# Mutating a nanobody against a lipocalin

The target is the lipocalin Cav p 2.0101-like, from Muridae: MEALWLALVFTWICSRSGSNGQLNVTQISGDWHTIAIAATEIDVITDDGLLKLFFRHLECSKQCKEIILTFYGEVDEECEKFEVKAQNRYLDWFTFTYSGDRYFKIKYVSSASMIIFGYYLKDELYSKYVFILLGKGNSVSEADQQKFTDAYNSIGMSKENVRYLLDKDICPK

The starting nanobody, numbered sequentially along its chain: QVQLQESGGGLVQAGGSLRLSCAASGSSLIPELMGWYRQAPGKQREFVAISLADDIKYAGSVKGRFTISRDNAKNTVYLQMNSLEPEDTAVYYCNVVYDDKVYWGQGTQVTVSA

Modelled complex:
Amino acid sequence: MEALWLALVFTWICSRSGSNGQLNVTQISGDWHTIAIAATEIDVITDDGLLKLFFRHLECSKQCKEIILTFYGEVDEECEKFEVKAQNRYLDWFTFTYSGDRYFKIKYVSSASMIIFGYYLKDELYSKYVFILLGKGNSVSEADQQKFTDAYNSIGMSKENVRYLLDKDICPK
Amino acid sequence: QVQLQESGGGLVQAGGSLRLSCAASGSSLIPELMGWYRQAPGKQREFVAISLADDIKYAGSVKGRFTISRDNAKNTVYLQMNSLEPEDTAVYYCNVVYDDKVYWGQGTQVTVSA
Repeated sequence: MEALWLALVFTWICSRSGSNGQLNVTQISGDWHTIAIAATEIDVITDDGLLKLFFRHLECSKQCKEIILTFYGEVDEECEKFEVKAQNRYLDWFTFTYSGDRYFKIKYVSSASMIIFGYYLKDELYSKYVFILLGKGNSVSEADQQKFTDAYNSIGMSKENVRYLLDKDICPK
Repeated sequence: QVQLQESGGGLVQAGGSLRLSCAASGSSLIPELMGWYRQAPGKQREFVAISLADDIKYAGSVKGRFTISRDNAKNTVYLQMNSLEPEDTAVYYCNVVYDDKVYWGQGTQVTVSA
């Protein structure tokens, strides 16, 4: 009776441990490239959008209590490199400074893809949500693409809220 | 399924106070990110207050007058609004993140008369 219950509990815990708010350092650290971004307001990811970010590297430290983010931003139609430290603040949420306070969590990560869910304040007028699909290569699997689609659909975004940015990434490797 | 219900809106004279509540039901999960937003007639929805645990931010126009708080045991988010001004007239929306999903309430009207 208790042995069966413990087996069921352990199986349930193991099956969700990789996504249950505890981060896997070996899956997160490494080189990552922006594949697509979905945003509540499209202007933050088009043209000179503040969140049109071309990721290059994520590096965990302190067992991912801190993550160093390396990315290029678009400034006056030119690439500018940023290295910022994100700090874990509450549960699995991180904060960092980049033209204001930015908040994010890693919603999904595997050996091949990562989905970041972000929240930010623009000029203290609007709050925005963003999903960022990162990949190790030039594309992600159909299954991972579907996870990204499901994520942004869950908050009422549609494909009109999405920009695929790999072909727009002219920034240094 | 998480459902949000705002309450506490109404008509109040300038200088008055209201307390908005946003009760969440359908989940025992601890809310991660909680916030209040408002939309005045003819304007876009704007940020009022947001809480990530003890990290709290306010819009500049309400700082010092409004206070966001939460009661995790009741799964409820509050917005205490003091020193109300006619410019605070809007529909106020609660927003929370549970289990990596974003939820919005239906809104509650606040009207501040001169």

All structures and binding effects described here come from computational predictions of the complex, not from measurements.

1. D100I, in the nanobody's CDR3, is predicted to be helpful. Asp100 forms a salt bridge with the target's Lys105 but also sits near the target's like-charged Asp92. Ile100 instead lies against the target's Lys107, Phe117 and Phe131, while the neighboring nanobody residue Asp99 takes up salt bridges with Lys105 and Lys107, along with the proximity to Asp92. The loop seems to gain hydrophobic contact without giving up its charge pairing. This variant becomes the current lead.

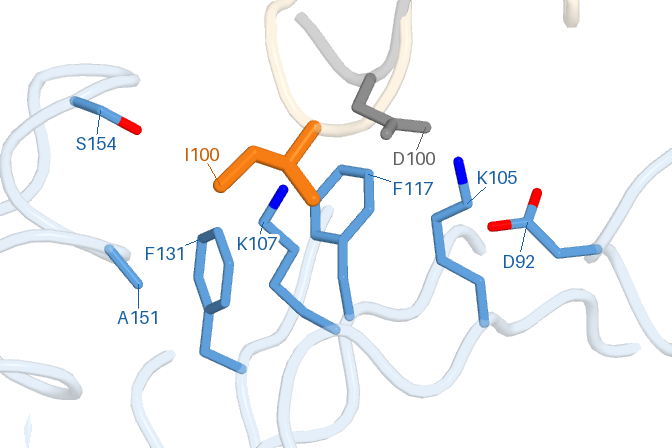
D100I near the target's Lys105, Lys107, Phe117 and Phe131, with the old side chain in gray, the new one in orange and target residues in blue. In every panel, a dashed line is a polar contact in that particular model; the text follows the consensus of the predictions, so the two can differ.

2. D99N/I100M is predicted to be harmful, so the current lead stays. Neutral Asn99 gives up the salt bridges to the target's lysines and only grazes Lys105. Met100 reaches the target's Lys105, Lys107 and Phe117, but not Phe131. Either the lost charge or the altered fit could be responsible.

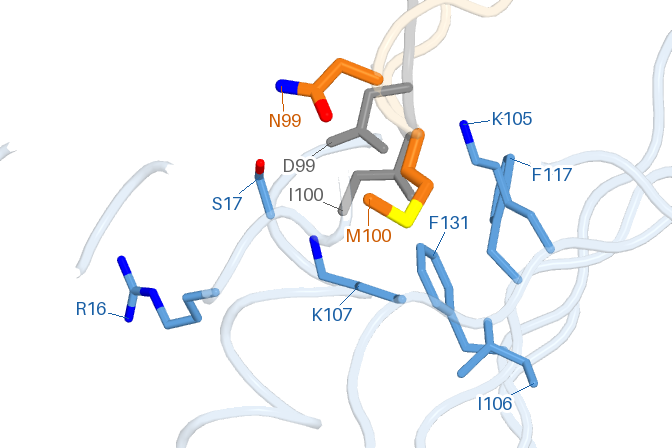
D99N/I100M with the target's Lys105, Lys107, Phe117 and Phe131.

3. On its own, D99Q also comes out as harmful in the prediction. Gln99 merely brushes the target's Trp93, Lys105 and Phe117, and the salt bridges disappear. The nanobody's Ile100 loses touch with the target's Phe131 as well. This suggests that a negative charge at position 99 is worth having, even with the target's Asp92 nearby.

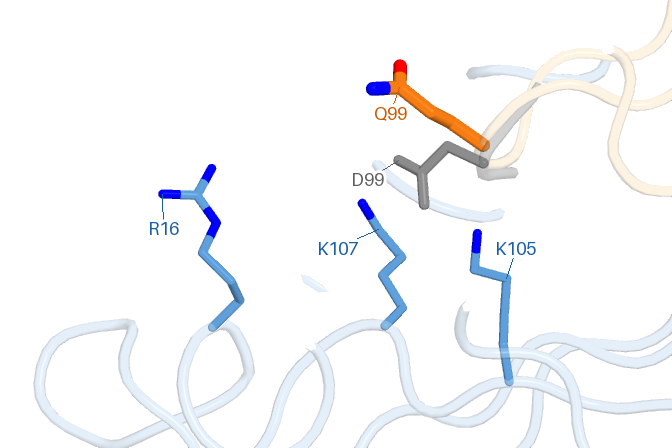
D99Q beside the target's Arg16, Lys105 and Lys107.

4. In CDR1, E32R is predicted to be very harmful. Glu32 rests against the target's Leu91 and Trp93, hydrogen-bonds to Trp93 and pairs with Lys105. With arginine there, the nanobody can no longer be placed reliably on the target, so its new contacts are unknown. Putting a positive charge where a lysine's partner used to be is a plausible cause.

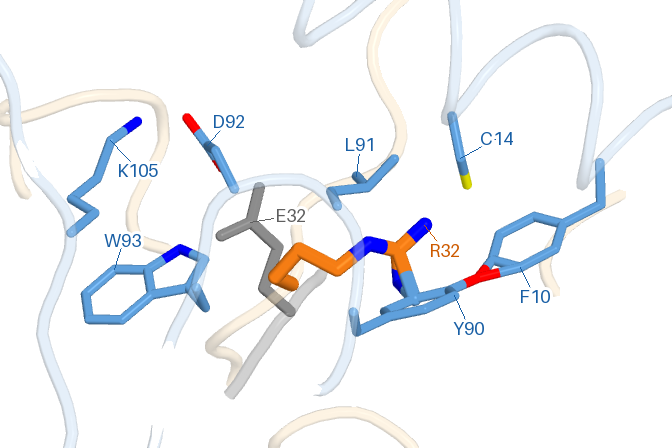
E32R with the target's Leu91, Asp92, Trp93 and Lys105.

5. The prediction for P31W/D54W is harmful. In the current lead, Pro31 of CDR1 only skims the target's Tyr90, and Asp54 of CDR2 has no consistent partner. The double tryptophan variant yields no trustworthy binding arrangement. Those sparse original contacts do not explain the loss, and neither mutation can be singled out.

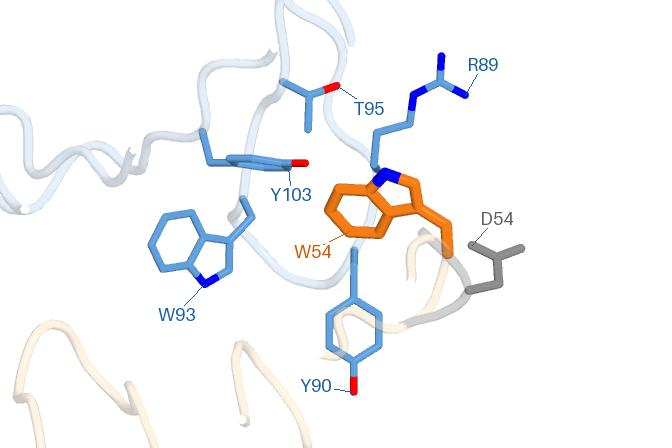
The D54W site of P31W/D54W, with the target's Arg89, Tyr90 and Tyr103.

6. K57N, in CDR2, is predicted to be harmless, with no clear gain either. Lys57 forms a salt bridge with the target's Asp101, whereas Asn57 hydrogen-bonds to the target's Tyr103. The nanobody's Leu33 also picks up contact with the target's Trp93. One polar interaction apparently substitutes for another, and the current lead keeps its lysine.

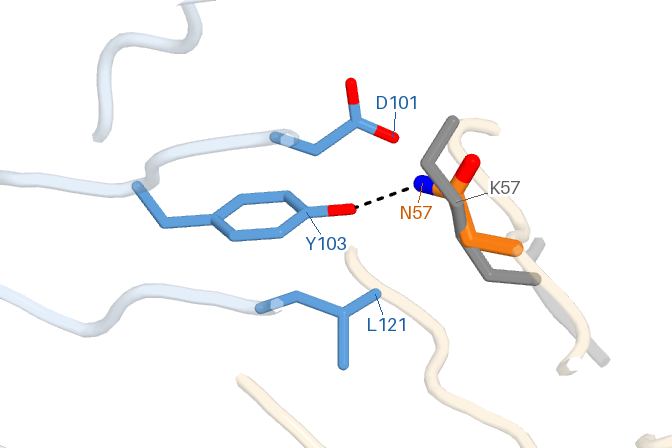
K57N among the target's Asp101, Tyr103 and Leu121.

7. E32W/K57M is predicted to do a great deal of harm. It removes the charges that pair the nanobody's Glu32 with the target's Lys105 and its Lys57 with the target's Asp101, and the modelled docking becomes uncertain. Since position 57 tolerates asparagine, suspicion leans toward the bulky Trp32, although methionine may contribute too.

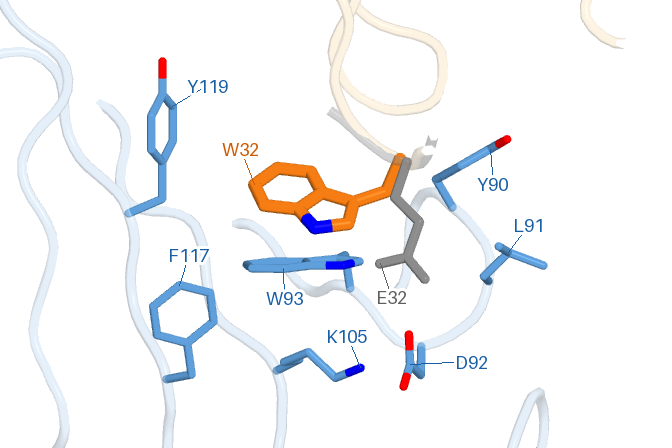
The E32W site of E32W/K57M, with the target's Tyr90, Trp93, Lys105 and Tyr119.

8. I100L is predicted to be harmful. Ile100 fits against the target's Lys107, Phe117 and Phe131, but the leucine variant has no dependable placement. The two side chains are the same size and similarly hydrophobic, differing in where they branch. Shape may therefore matter here, perhaps because isoleucine's branch next to the backbone helps set the loop's conformation.

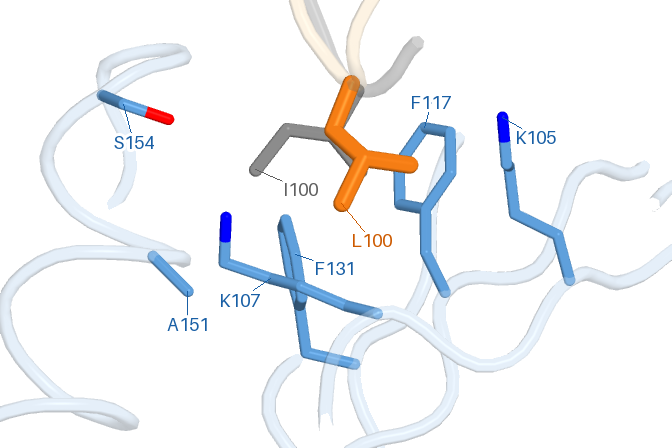
I100L with the target's Lys107, Phe117 and Phe131.

9. For Y98T/D99Y, the predicted effect is strongly harmful. The nanobody's Tyr98 makes no regular contact with the target, while Asp99 holds the salt bridges to the target's Lys105 and Lys107. How the variant would sit is unresolved. The result fits the other losses of Asp99's charge, though removing Tyr98 could also disturb CDR3.

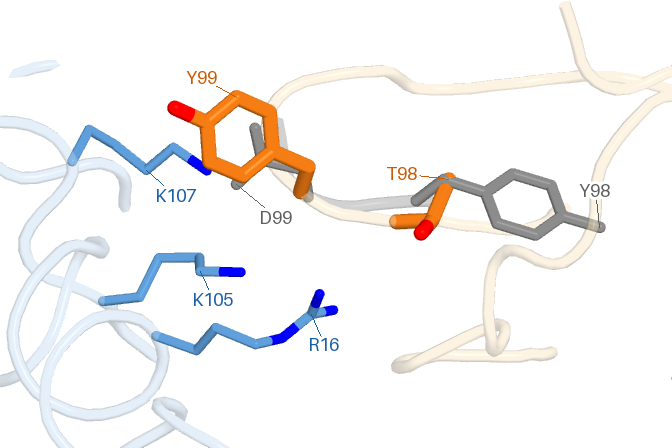
Y98T/D99Y near the target's Arg16, Lys105 and Lys107.

10. E32F/K101S is predicted to be helpful and becomes the current lead. Phe32 trades glutamate's polar interactions for a place among the target's Tyr90, Trp93, Tyr103 and Tyr119, and no negative charge remains at this position to face Asp92. Ser101, replacing a CDR3 lysine with no regular partner, just brushes the target's Tyr129. The nanobody also settles differently: its Ile30 meets the target's Leu91, the backbone of its Pro31 hydrogen-bonds to Tyr90, and its framework Tyr37 moves from Tyr119 and Ser127 to the backbone of Glu124. The aromatic contacts are an attractive explanation, but the two mutations arrive together and share the credit.

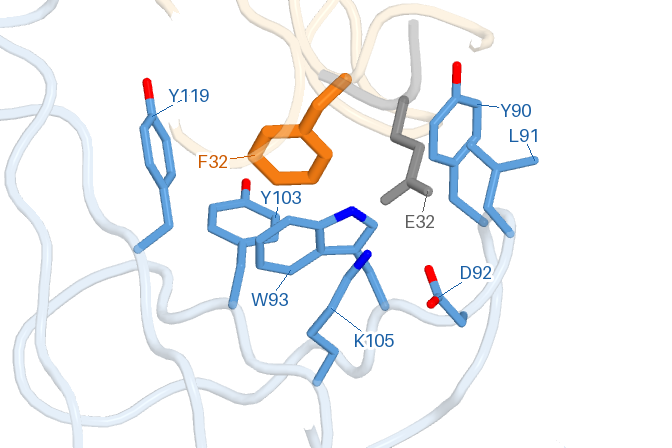
The E32F site of E32F/K101S, with the target's Tyr90, Trp93, Tyr103 and Tyr119.

11. D55G, in CDR2, proves very harmful in the prediction. Asp55 lies near the target's Asp101, so removing it might seem to relieve repulsion. Yet Gly55 finds no lasting contact and the nanobody moves, separating its Tyr37 from the target's Glu124 backbone and Leu125, and its Ala53 from Tyr103. Glycine may loosen a loop whose shape matters more than the nearby like charge.

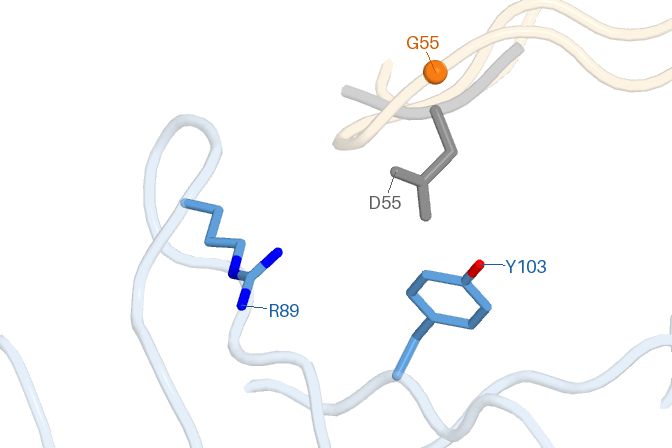
D55G with the target's Arg89 and Tyr103.

12. D54W alone is predicted to be severely harmful. In the current lead, Asp54 now forms a salt bridge with the target's Arg89 and touches Tyr90. Trp54 contacts both of these and the target's Tyr103, but cannot pair charges. The nanobody repositions, and its CDR1 loses contacts with the target's Tyr90 and Leu91. The larger surface does not appear to repay those losses.

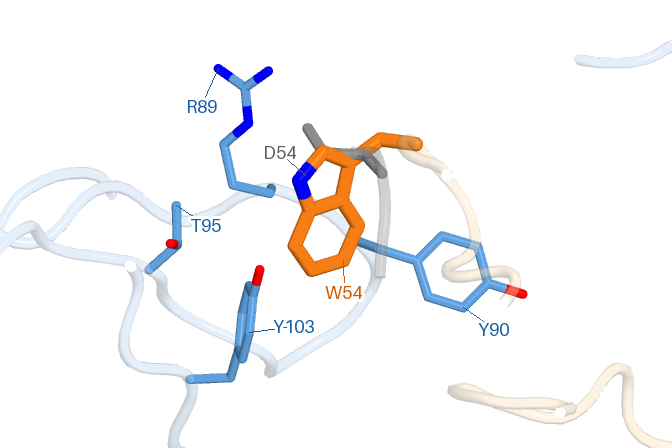
D54W beside the target's Arg89, Tyr90 and Tyr103.

13. A harmful effect is predicted for S101D. The nanobody's Ser101 has only a glancing contact with the target's Tyr129, and aspartate in its place has no consistent partner. Such a small change in contacts does not really account for the result.

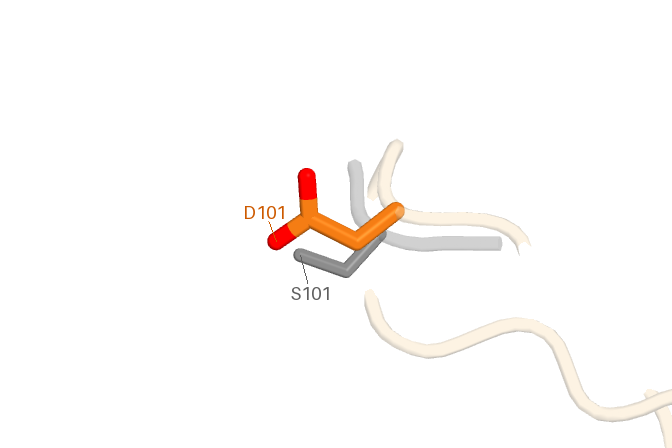
S101D, with the earlier nanobody overlaid on the new pose and no target residue close enough to be drawn.

14. A53G/V97I is predicted to be harmful. In CDR2, Ala53 nestles against the target's Tyr90 and Tyr103, while Gly53 hardly reaches Tyr90. In CDR3, Ile97 makes firmer contact with the target's Tyr119 than valine does. The nanobody shifts, however, and its Phe32 loses the target's Tyr90 and Tyr119. Either the missing methyl group or the added one could drive that movement.

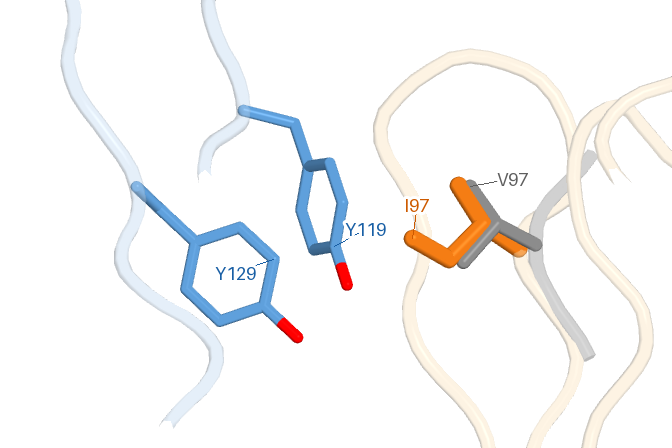
The V97I site of A53G/V97I, with the target's Tyr119 and Tyr129 and the earlier nanobody overlaid on the new pose.

15. D54K is predicted to be highly harmful. Lys54 still touches the target's Tyr90, but it replaces the salt bridge to Arg89 with a charge of the same sign as the arginine. The nanobody's Phe32 lets go of Tyr90, and its Tyr37 leaves the target's Glu124 backbone and Leu125. Together with the tryptophan result, this points to the value of an acidic residue at position 54.

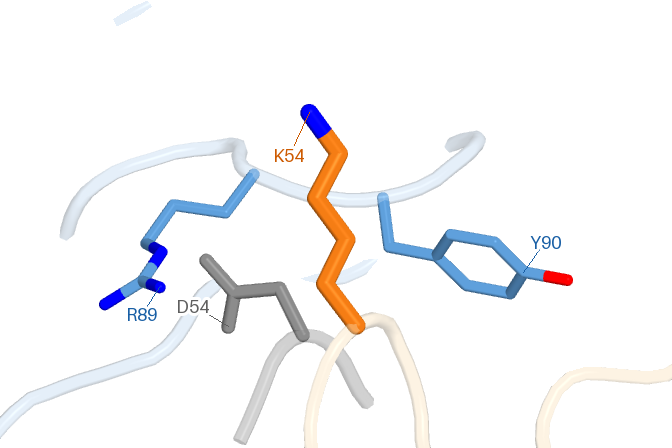
D54K next to the target's Arg89 and Tyr90.

16. F32L is predicted to be helpful, making it the current lead. Leu32 keeps contact with the target's Trp93 and Tyr119 while giving up phenylalanine's contacts with Tyr90 and Tyr103. The gain is not obvious from contacts alone. A smaller hydrophobic side chain may simply fit more comfortably, which would agree with the poor showing of the variant carrying tryptophan here.

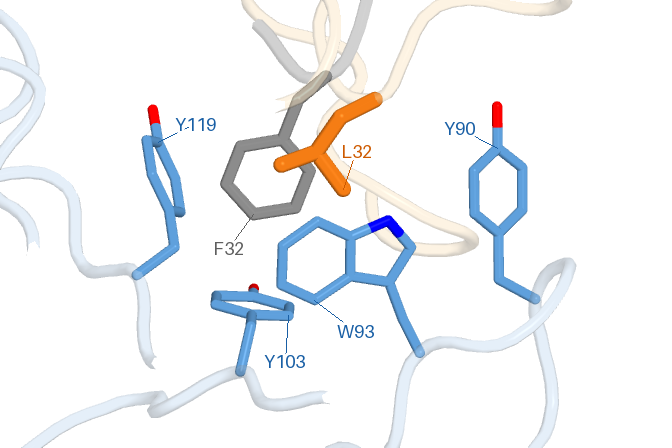
F32L among the target's Tyr90, Trp93, Tyr103 and Tyr119.

17. With P31L/D55G, the predicted harm is large. The nanobody's Pro31 hydrogen-bonds through its backbone to the target's Tyr90, and its Asp55 sits near the target's Asp101. Replacing both leaves no credible docked arrangement. Each mutation could make its loop more flexible, but D55G is already very harmful alone in the earlier lead, so this says little about Leu31.

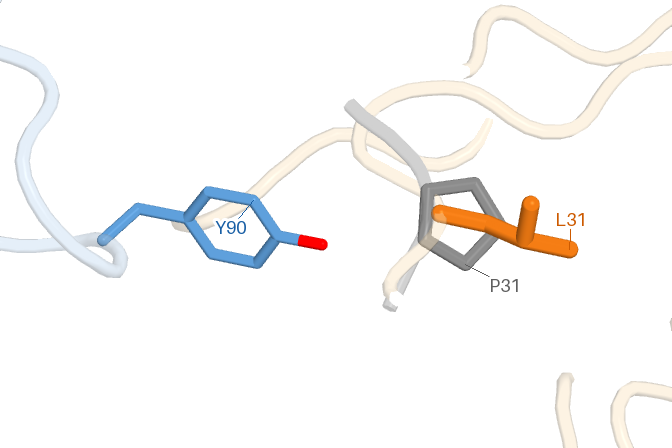
The P31L site of P31L/D55G near the target's Tyr90, with the variant overlaid on the earlier design's pose.

18. A53G by itself is predicted to be very harmful. Without alanine's methyl group, position 53 loses the target's Tyr103 and retains only a faint contact with Tyr90. The nanobody slides, pulling its Ile30 from the target's Leu91, its Leu32 from Tyr119 and its Leu33 from Leu121. This small side chain seems to help seat the wider interface, through its contacts or by keeping CDR2 stiffer than glycine does.

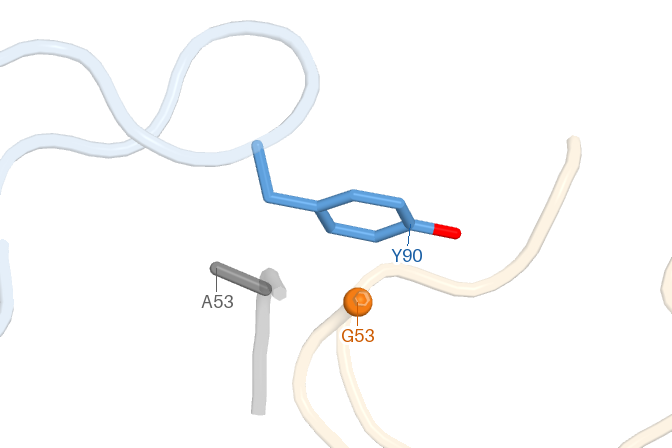
A53G beside the target's Tyr90, with the earlier nanobody overlaid on the new pose.

The best design overall is variant 16, which carries E32L/D100I/K101S relative to the start. It is predicted to bind far better than the starting nanobody, and its interface is modelled with confidence.

Final sequence: QVQLQESGGGLVQAGGSLRLSCAASGSSLIPLLMGWYRQAPGKQREFVAISLADDIKYAGSVKGRFTISRDNAKNTVYLQMNSLEPEDTAVYYCNVVYDISVYWGQGTQVTVSA

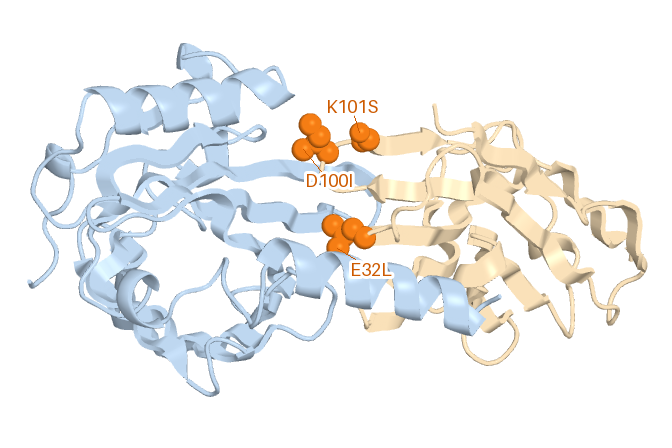
The final complex, with the target in pale blue, the nanobody in pale orange and the side chains that differ from the start as orange spheres.

What this target wants, according to the predictions, is well-fitted hydrophobic side chains on its aromatic surface and acidic partners for the basic residues nearby. They favor leucine at nanobody position 32, against the target's Trp93 and Tyr119, and isoleucine at 100, which in the final design meets the target's Phe117 and Ile155. They also favor the nanobody's Ala53 against the target's Tyr90 and Tyr103, its Asp54 opposite Arg89 and its Asp99 opposite Lys105.

Other nanobody residues fill out the modelled interface, though none is tested alone. Ile30 and Pro31 meet the target's Leu91 and Tyr90, Leu33 and Leu52 lie against its Leu121, and the framework residues Tyr37, Phe47 and Trp104 cover its Glu124 and Leu125. At nanobody position 57, lysine and asparagine do about equally well in the earlier lead.

The predictions argue against positive charge at nanobody positions 32 and 54, tryptophan at 54 and probably at 32, neutral replacements for Asp99, aspartate at 101, and glycine at 53 or 55. Even similar side chains need care: leucine is favored at position 32, yet falls short of isoleucine at 100.